# A minibinder interface on S-ribosylhomocysteine lyase

The surface covered by the binder on *Clostridium botulinum* S-ribosylhomocysteine lyase comprised the N-terminal segment, two strands with their connecting turn, and a neighbouring loop bearing a tyrosine. All structures and binding effects described here were predicted by computation, and none was measured.

Target sequence: MINLEKAGWNCEDVGNIDHRNVKAPYIRMINYNEGENGDVVFSYDLRLTQPNSRYMDTKVLHSLEHFMLVGFQKYFDKKFVSVSPMGCQTGFYLIIINEYNFEIISEKFKKVLEEILEADSVPLSTEITCGQANHHTLKEVKELVGEILKEEKNWKNVM

Starting binder sequence (73 residues): SRALRVLRALFDAYDEAEDDPSVTADELDAMRMRIVGEVYDFYDDGELTDGALNFFIDVLLDLYGVPREVFEQ

This is the structural model for those sequences.
Amino acid sequence: MINLEKAGWNCEDVGNIDHRNVKAPYIRMINYNEGENGDVVFSYDLRLTQPNSRYMDTKVLHSLEHFMLVGFQKYFDKKFVSVSPMGCQTGFYLIIINEYNFEIISEKFKKVLEEILEADSVPLSTEITCGQANHHTLKEVKELVGEILKEEKNWKNVM
Amino acid sequence: SRALRVLRALFDAYDEAEDDPSVTADELDAMRMRIVGEVYDFYDDGELTDGALNFFIDVLLDLYGVPREVFEQ
Repeated sequence: MINLEKAGWNCEDVGNIDHRNVKAPYIRMINYNEGENGDVVFSYDLRLTQPNSRYMDTKVLHSLEHFMLVGFQKYFDKKFVSVSPMGCQTGFYLIIINEYNFEIISEKFKKVLEEILEADSVPLSTEITCGQANHHTLKEVKELVGEILKEEKNWKNVM
Repeated sequence: SRALRVLRALFDAYDEAEDDPSVTADELDAMRMRIVGEVYDFYDDGELTDGALNFFIDVLLDLYGVPREVFEQ
């Protein structure tokens, strides 16, 4: 149903990949699932560090998750479902309803990253709002975000 | 679902026709407008949610070049 190439994706990058053959950072569609009444759930791979080579420290991963949670909720609103760190600590899974277009995902991802660079603090980092309120970093997150933004023209190039 | 199978077939037929040099621009327009009609018919019959309707409208606008005026009434 969805013409992936019209939507801006390389069909060869969708689904299972060989992690030895990719070049982070990138944005990739993993898969999608259609409900009986036409809503579509999309799963996206936001790969930030090179698989099998570099992984994010847990404070970086945790703070970036908080920034992405707040930012993607704002920009995707009712379409946003979740953003979750990958167990290998190299990226995030982004789950969205009814948003298929690479340029839209890329644009909103860029906006979220740019807002991080201007932030004075990590959002939702109190003992009320967070399970490890002291397990955050702003400086290292901004350094990584700067690296990712420098590669914006390559986010579509998974392999 | 039956609605999704029909819509998938119509989109696939359009994609194939778009690459066929014997298909005229008027024929492609008619195919796009048929898809629009089916989307609204399925929605009016309760087979598509509000979210799904908006999704198909966005697809038709952004990927298939249906003019915005078609959806504004």

Binder helix 1 lay along target M1, N3 and K6, and a binder loop met the turn at target N37. Helix 3 extended from target G38 and D39 past Y100. Each trial altered the best binder so far, called the incumbent. Residues below belong to the binder unless assigned to the target.

## Helix 3 and the adjoining face of helix 1

In trial 1, G51->Q and F55->L gave a large predicted loss. The backbone of G51 had hydrogen-bonded to target N98, while F55 lay against target I2, V40, F42, N98 and Y100. The variant could not be placed reliably, so crowding by glutamine and poorer filling by leucine remained conjectures.

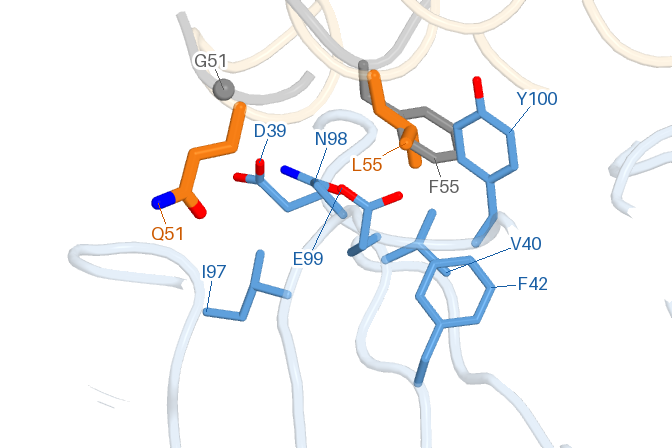
G51->Q and F55->L are overlaid on the incumbent's pose near target V40, F42, N98 and Y100, with old side chains gray, new ones orange and target residues blue. These views use one predicted model apiece and draw its polar contacts as dashes; the description keeps to bonds found in a majority of the models.

Trial 2 combined N54->D with F56->V, and predicted affinity increased, making this the incumbent. Position 54 had no stable target contact in either form, and valine retained the phenylalanine's contact with target M1. A52 gained packing against target D39, possibly reflecting a closer fit of helix 3.

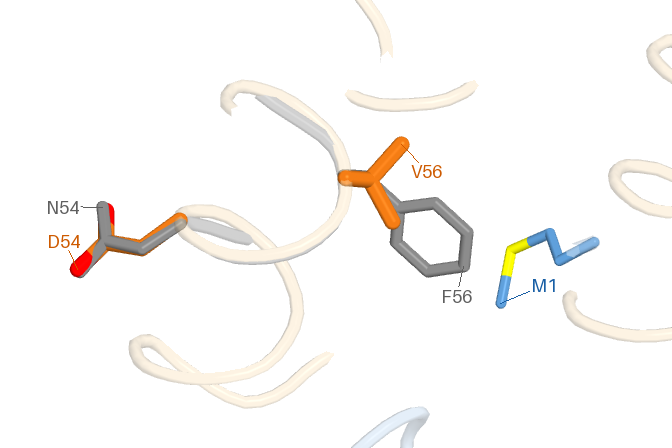
N54->D and F56->V are shown with target M1.

With D15->V and D58->A in trial 3, the binder was predicted to bind far more weakly. Valine could not maintain the hydrogen bond from D15 to target N3, whereas position 58 kept its backbone bond to target Y100. The missing bond was a plausible cause, although Y64 gained one to the backbone of target M1.

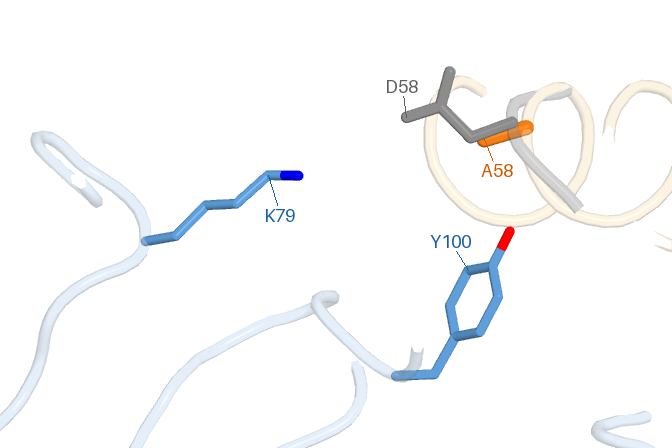
D58->A is shown with target K79 and Y100.

The predicted effect of F11->I and A52->H in trial 4 was strongly negative. F11 had rested on target M1, and A52 against target G38 and D39. Histidine may have been too bulky for so close an approach, but no dependable structure emerged to test this.

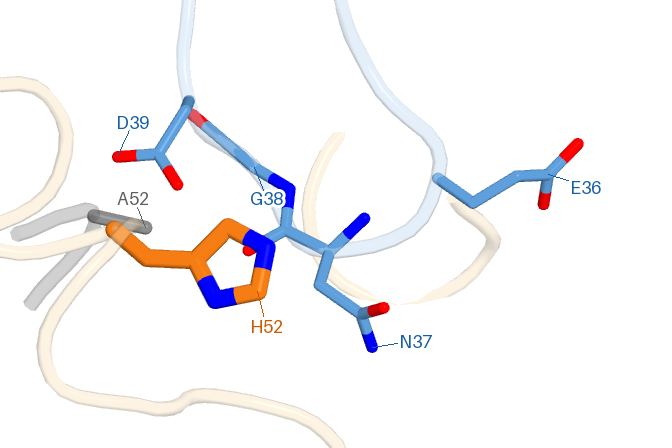
A52->H is overlaid on the incumbent's pose beside target G38 and D39.

Trial 5, with L4->V and V56->L, was superior by the score and became the incumbent. Packing at position 4 moved from target E36 and G38 to target E34, and D15 gained packing against target N3. L56 only grazed target M1, so the contacts offered no simple explanation.

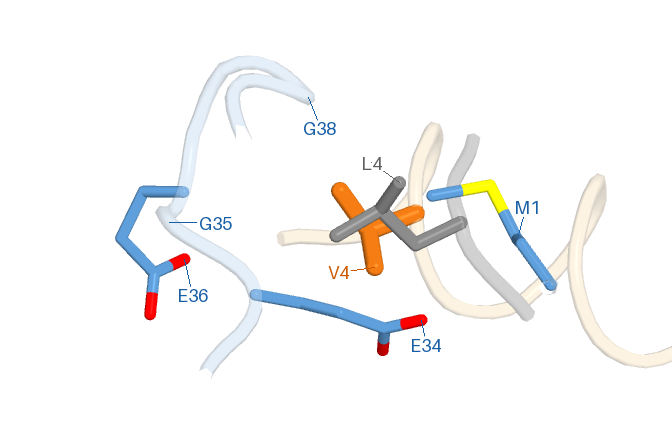
L4->V is shown with target M1, E34, E36 and G38.

Predicted affinity decreased in trial 6, which introduced F55->L and L63->I. L55 no longer reached target I2 or F42, I63 lost target A7, and A52 lost its packing against target D39. Both substitutions preserved hydrophobicity, suggesting that size and shape also mattered along helix 3.

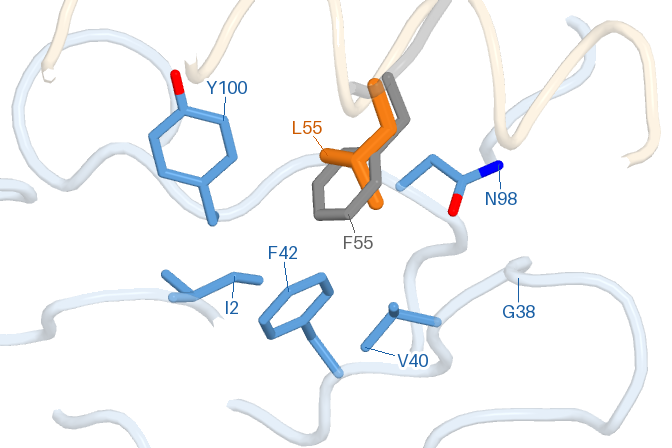
F55->L is shown with target I2, V40, F42 and Y100.

In trial 7, A52->V and D62->F produced a large predicted loss. V52 still touched target G38 and D39 but lacked alanine's backbone hydrogen bond, while F62 met target N101. S1, V4 and L7 all lost packing contacts, as though the added bulk had shifted the binder.

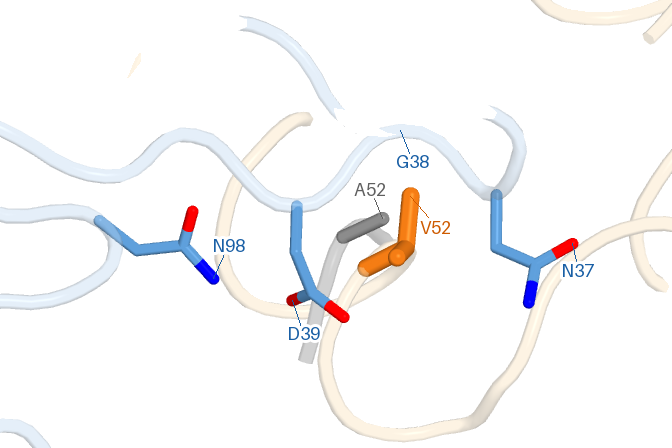
A52->V is shown with target G38, D39 and N98.

## The binder loop and the target's N-terminal segment

Trial 8 paired E47->I with L48->V, and the predicted effect was negative. Position 47 lost its backbone hydrogen bond to target N37, V48 only brushed that residue, and T49 lost packing against target D39. Two adjacent β-branched side chains may have distorted the loop.

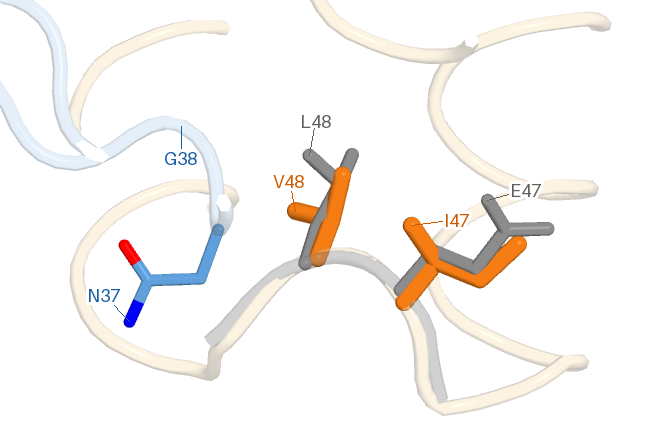
E47->I and L48->V are shown with target N37 and G38.

After R8->K and V59->N in trial 9, the binder was predicted to bind more tightly, and both were carried forward. K8 preserved the salt bridge to target E34 and added packing against target M1 and E34. This may have outweighed the reduced contact of position 59 with target Y100 and contacts lost at V4, D15 and E47, although neither substitution was tested alone.

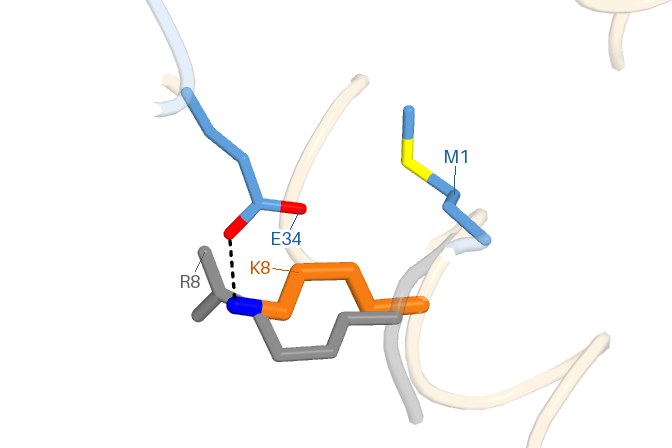
R8->K is shown with target M1 and E34.

Trial 10 introduced E18->W and N59->D, and predicted affinity decreased sharply. Tryptophan lay against target K6 but could not replace glutamate's salt bridge to it. D59 scarcely reached target Y100, so the variant plausibly suffered from removing a paired charge while adding an unpaired one.

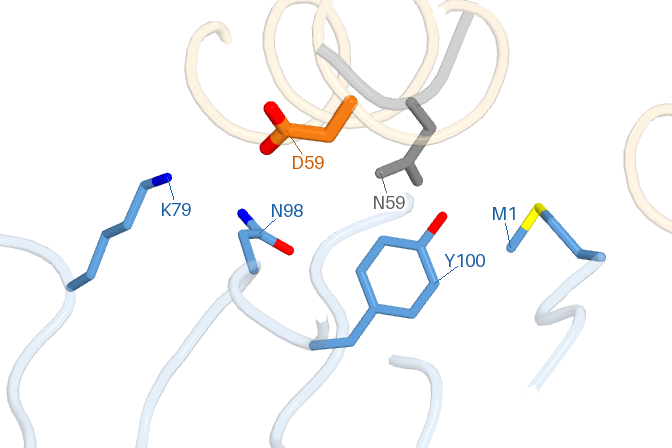
N59->D is shown with target M1, K79, N98 and Y100.

F11->M and L48->Y made trial 11 far inferior by the score. In the incumbent, F11 lay against target M1, while L48 lightly touched target N37 and G38. The variant's placement was too uncertain to show which change was responsible.

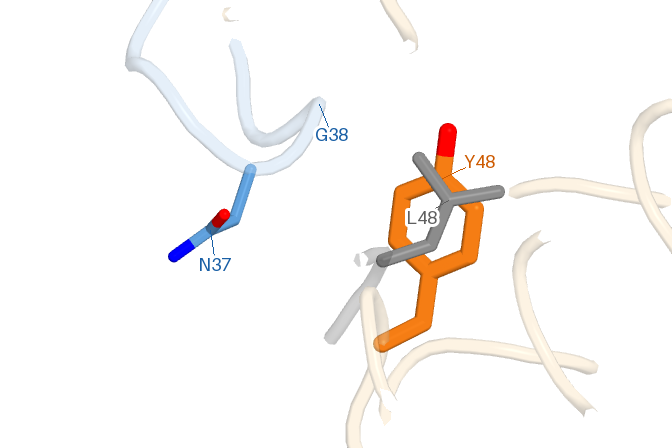
L48->Y is overlaid on the incumbent's pose beside target N37 and G38.

In trial 12, D15->L and N59->Y gave a large predicted loss. No reliable complex was obtained, but leucine, like valine earlier, lacked a polar side chain to bond with target N3. Tyrosine may also have crowded the space beside target M1 and Y100.

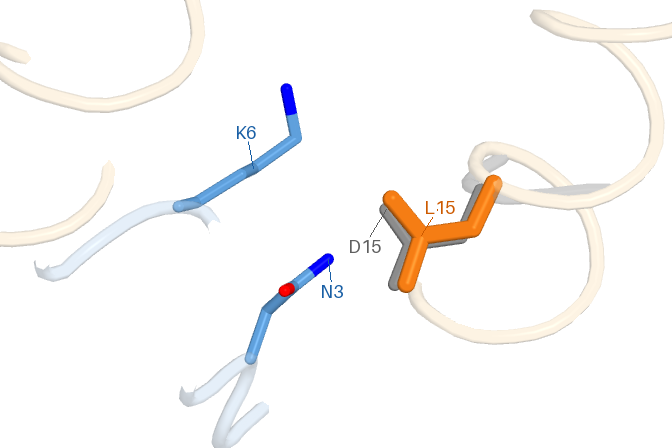
D15->L is overlaid on the incumbent's pose near target N3 and K6.

## The end of helix 3 and the contacts around target M1

Trial 13 combined K8->Y with L63->E and was predicted to bind much more weakly. Y8 kept contact with target M1 but forfeited the salt bridge to target E34. E63 exchanged packing against target Y100 for a hydrogen bond to target N101. New hydrogen bonds from E47 and N59 apparently did not compensate.

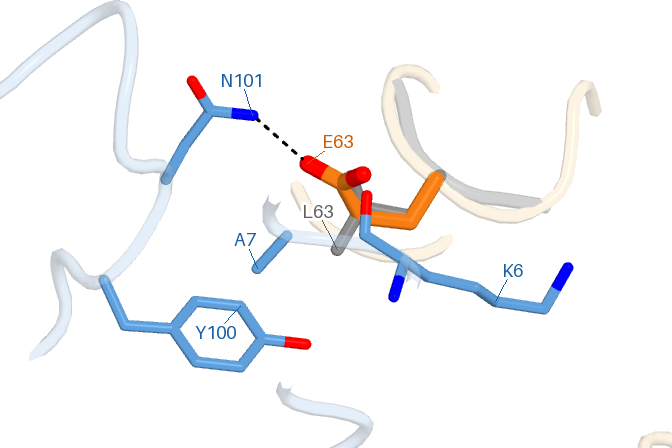
L63->E is shown with target K6, A7, Y100 and N101.

For F11->I and L48->Y in trial 14, the predicted effect was strongly negative. As in trial 11, the ring beside target M1 was removed, a larger residue entered the loop, and the binder could not be positioned with confidence. The two effects remained inseparable.

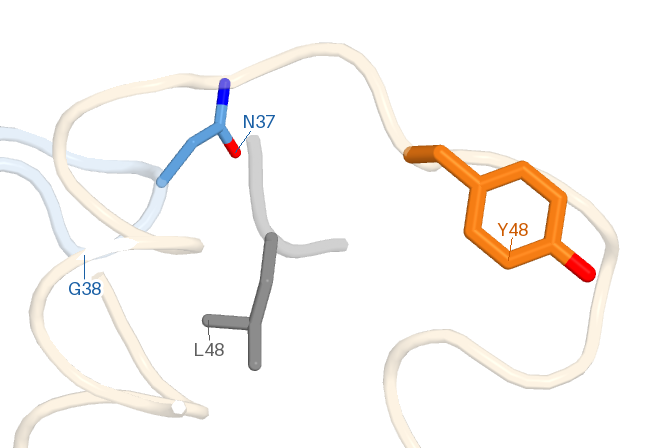
L48->Y is superimposed on the incumbent's pose near target N37 and G38.

With F11->Y and L63->E in trial 15, predicted affinity decreased greatly. Y11 still rested on target M1, whereas E63 lost packing against target A7 and Y100 and bonded to target N101. Together with trial 13, this suggested that a carboxylate was a poor replacement for leucine's nonpolar surface.

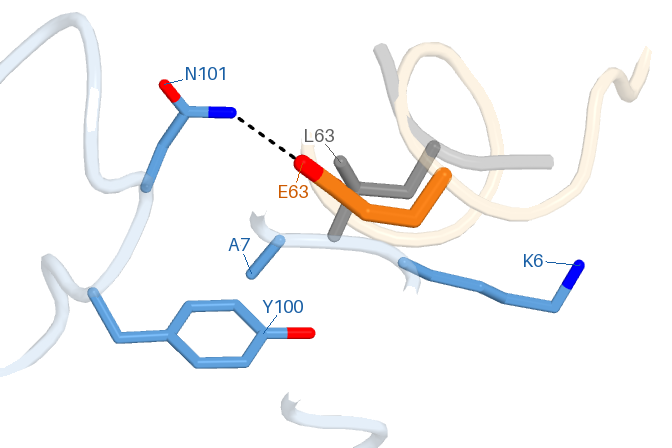
L63->E is shown beside target K6, A7, Y100 and N101.

Trial 16, with F55->L and Y64->H, was markedly inferior by the score. Leucine again failed to reach target I2 and F42, and histidine retained only marginal contact with target K6. Every variant containing L55 had thus fared worse, although always with a second substitution.

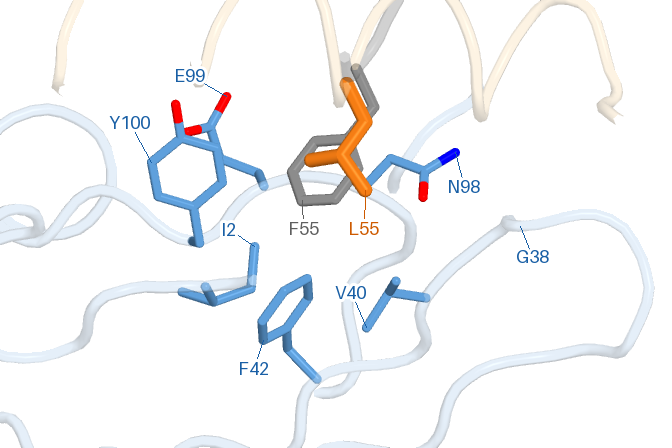
F55->L is shown with target I2, V40, F42, N98 and Y100.

V4->W and E18->M brought a large predicted loss in trial 17. Tryptophan gained packing against target M1, G38 and V40, but S1, L7 and K8 each lost a contact, perhaps through displacement. Methionine made no lasting target contact, which removed the salt bridge to target K6, as in trial 10.

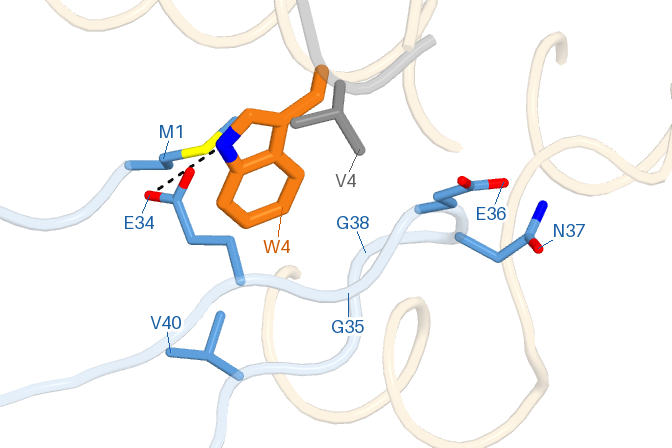
V4->W is shown with target M1, E34, G38 and V40.

Trial 18 introduced L63->D and Y64->F, and the binder was predicted to bind far more weakly. D63 hydrogen-bonded to target Y100 but lost packing against it and target A7. The contact at position 64 moved from target K6 to target N3. A polar bond again seemed an inadequate exchange for hydrophobic coverage.

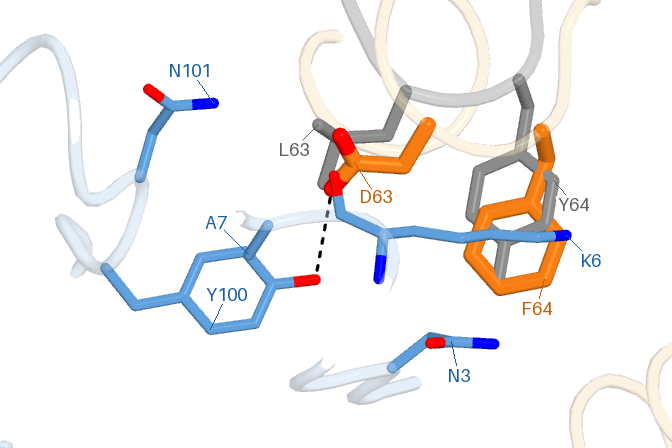
L63->D and Y64->F are shown with target N3, K6, A7 and Y100.

In trial 19, L7->Y and L63->Q had a strongly negative predicted effect. Q63 formed hydrogen bonds with target K6 and Y100 but lost target A7. Y7 only skimmed target M1, and both K8 and L56 lost their packing against it, so disruption around this methionine may have contributed.

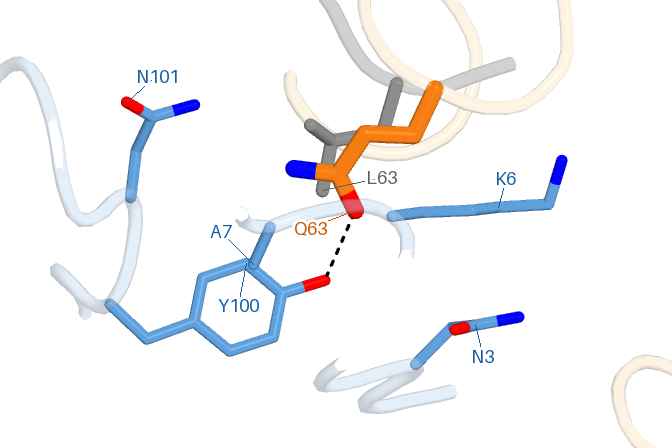
L63->Q is shown with target K6, A7 and Y100.

## The interface as a whole

The best design was that of trial 9, which was far superior to the start by the score. It carried L4->V, R8->K, N54->D, F56->L (by way of valine) and V59->N.

Final binder sequence: SRAVRVLKALFDAYDEAEDDPSVTADELDAMRMRIVGEVYDFYDDGELTDGALDFLIDNLLDLYGVPREVFEQ

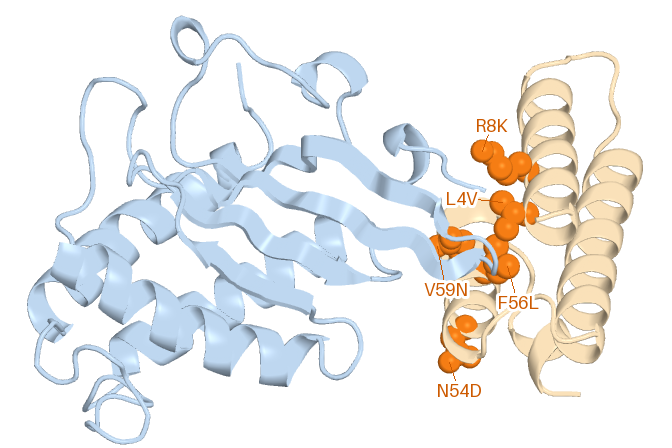
The final complex is shown with the target pale blue, the binder pale orange and side chains differing from the start as orange spheres.

The predictions favored three areas of nonpolar contact: an aromatic F55 spanning target I2, V40, F42, N98 and Y100; L63 against target K6, A7 and Y100, with Y64 alongside; and L7, F11 and L56 around target M1. They also favored complementary polar groups on helix 1, with K8 paired to target E34, D15 to target N3 and E18 to target K6. Small residues at 51 and 52 and the original loop, including T49, accompanied backbone hydrogen bonding to target N98, D39 and N37.

The predictions disfavored bulky replacements at 4, 48, 51 and 52, loss of the ring at 11 or 55, nonpolar residues at 15 and 18, and polar or charged residues at 63. Because substitutions were always tested in pairs, these preferences remained inferences, best supported where different pairings gave the same result.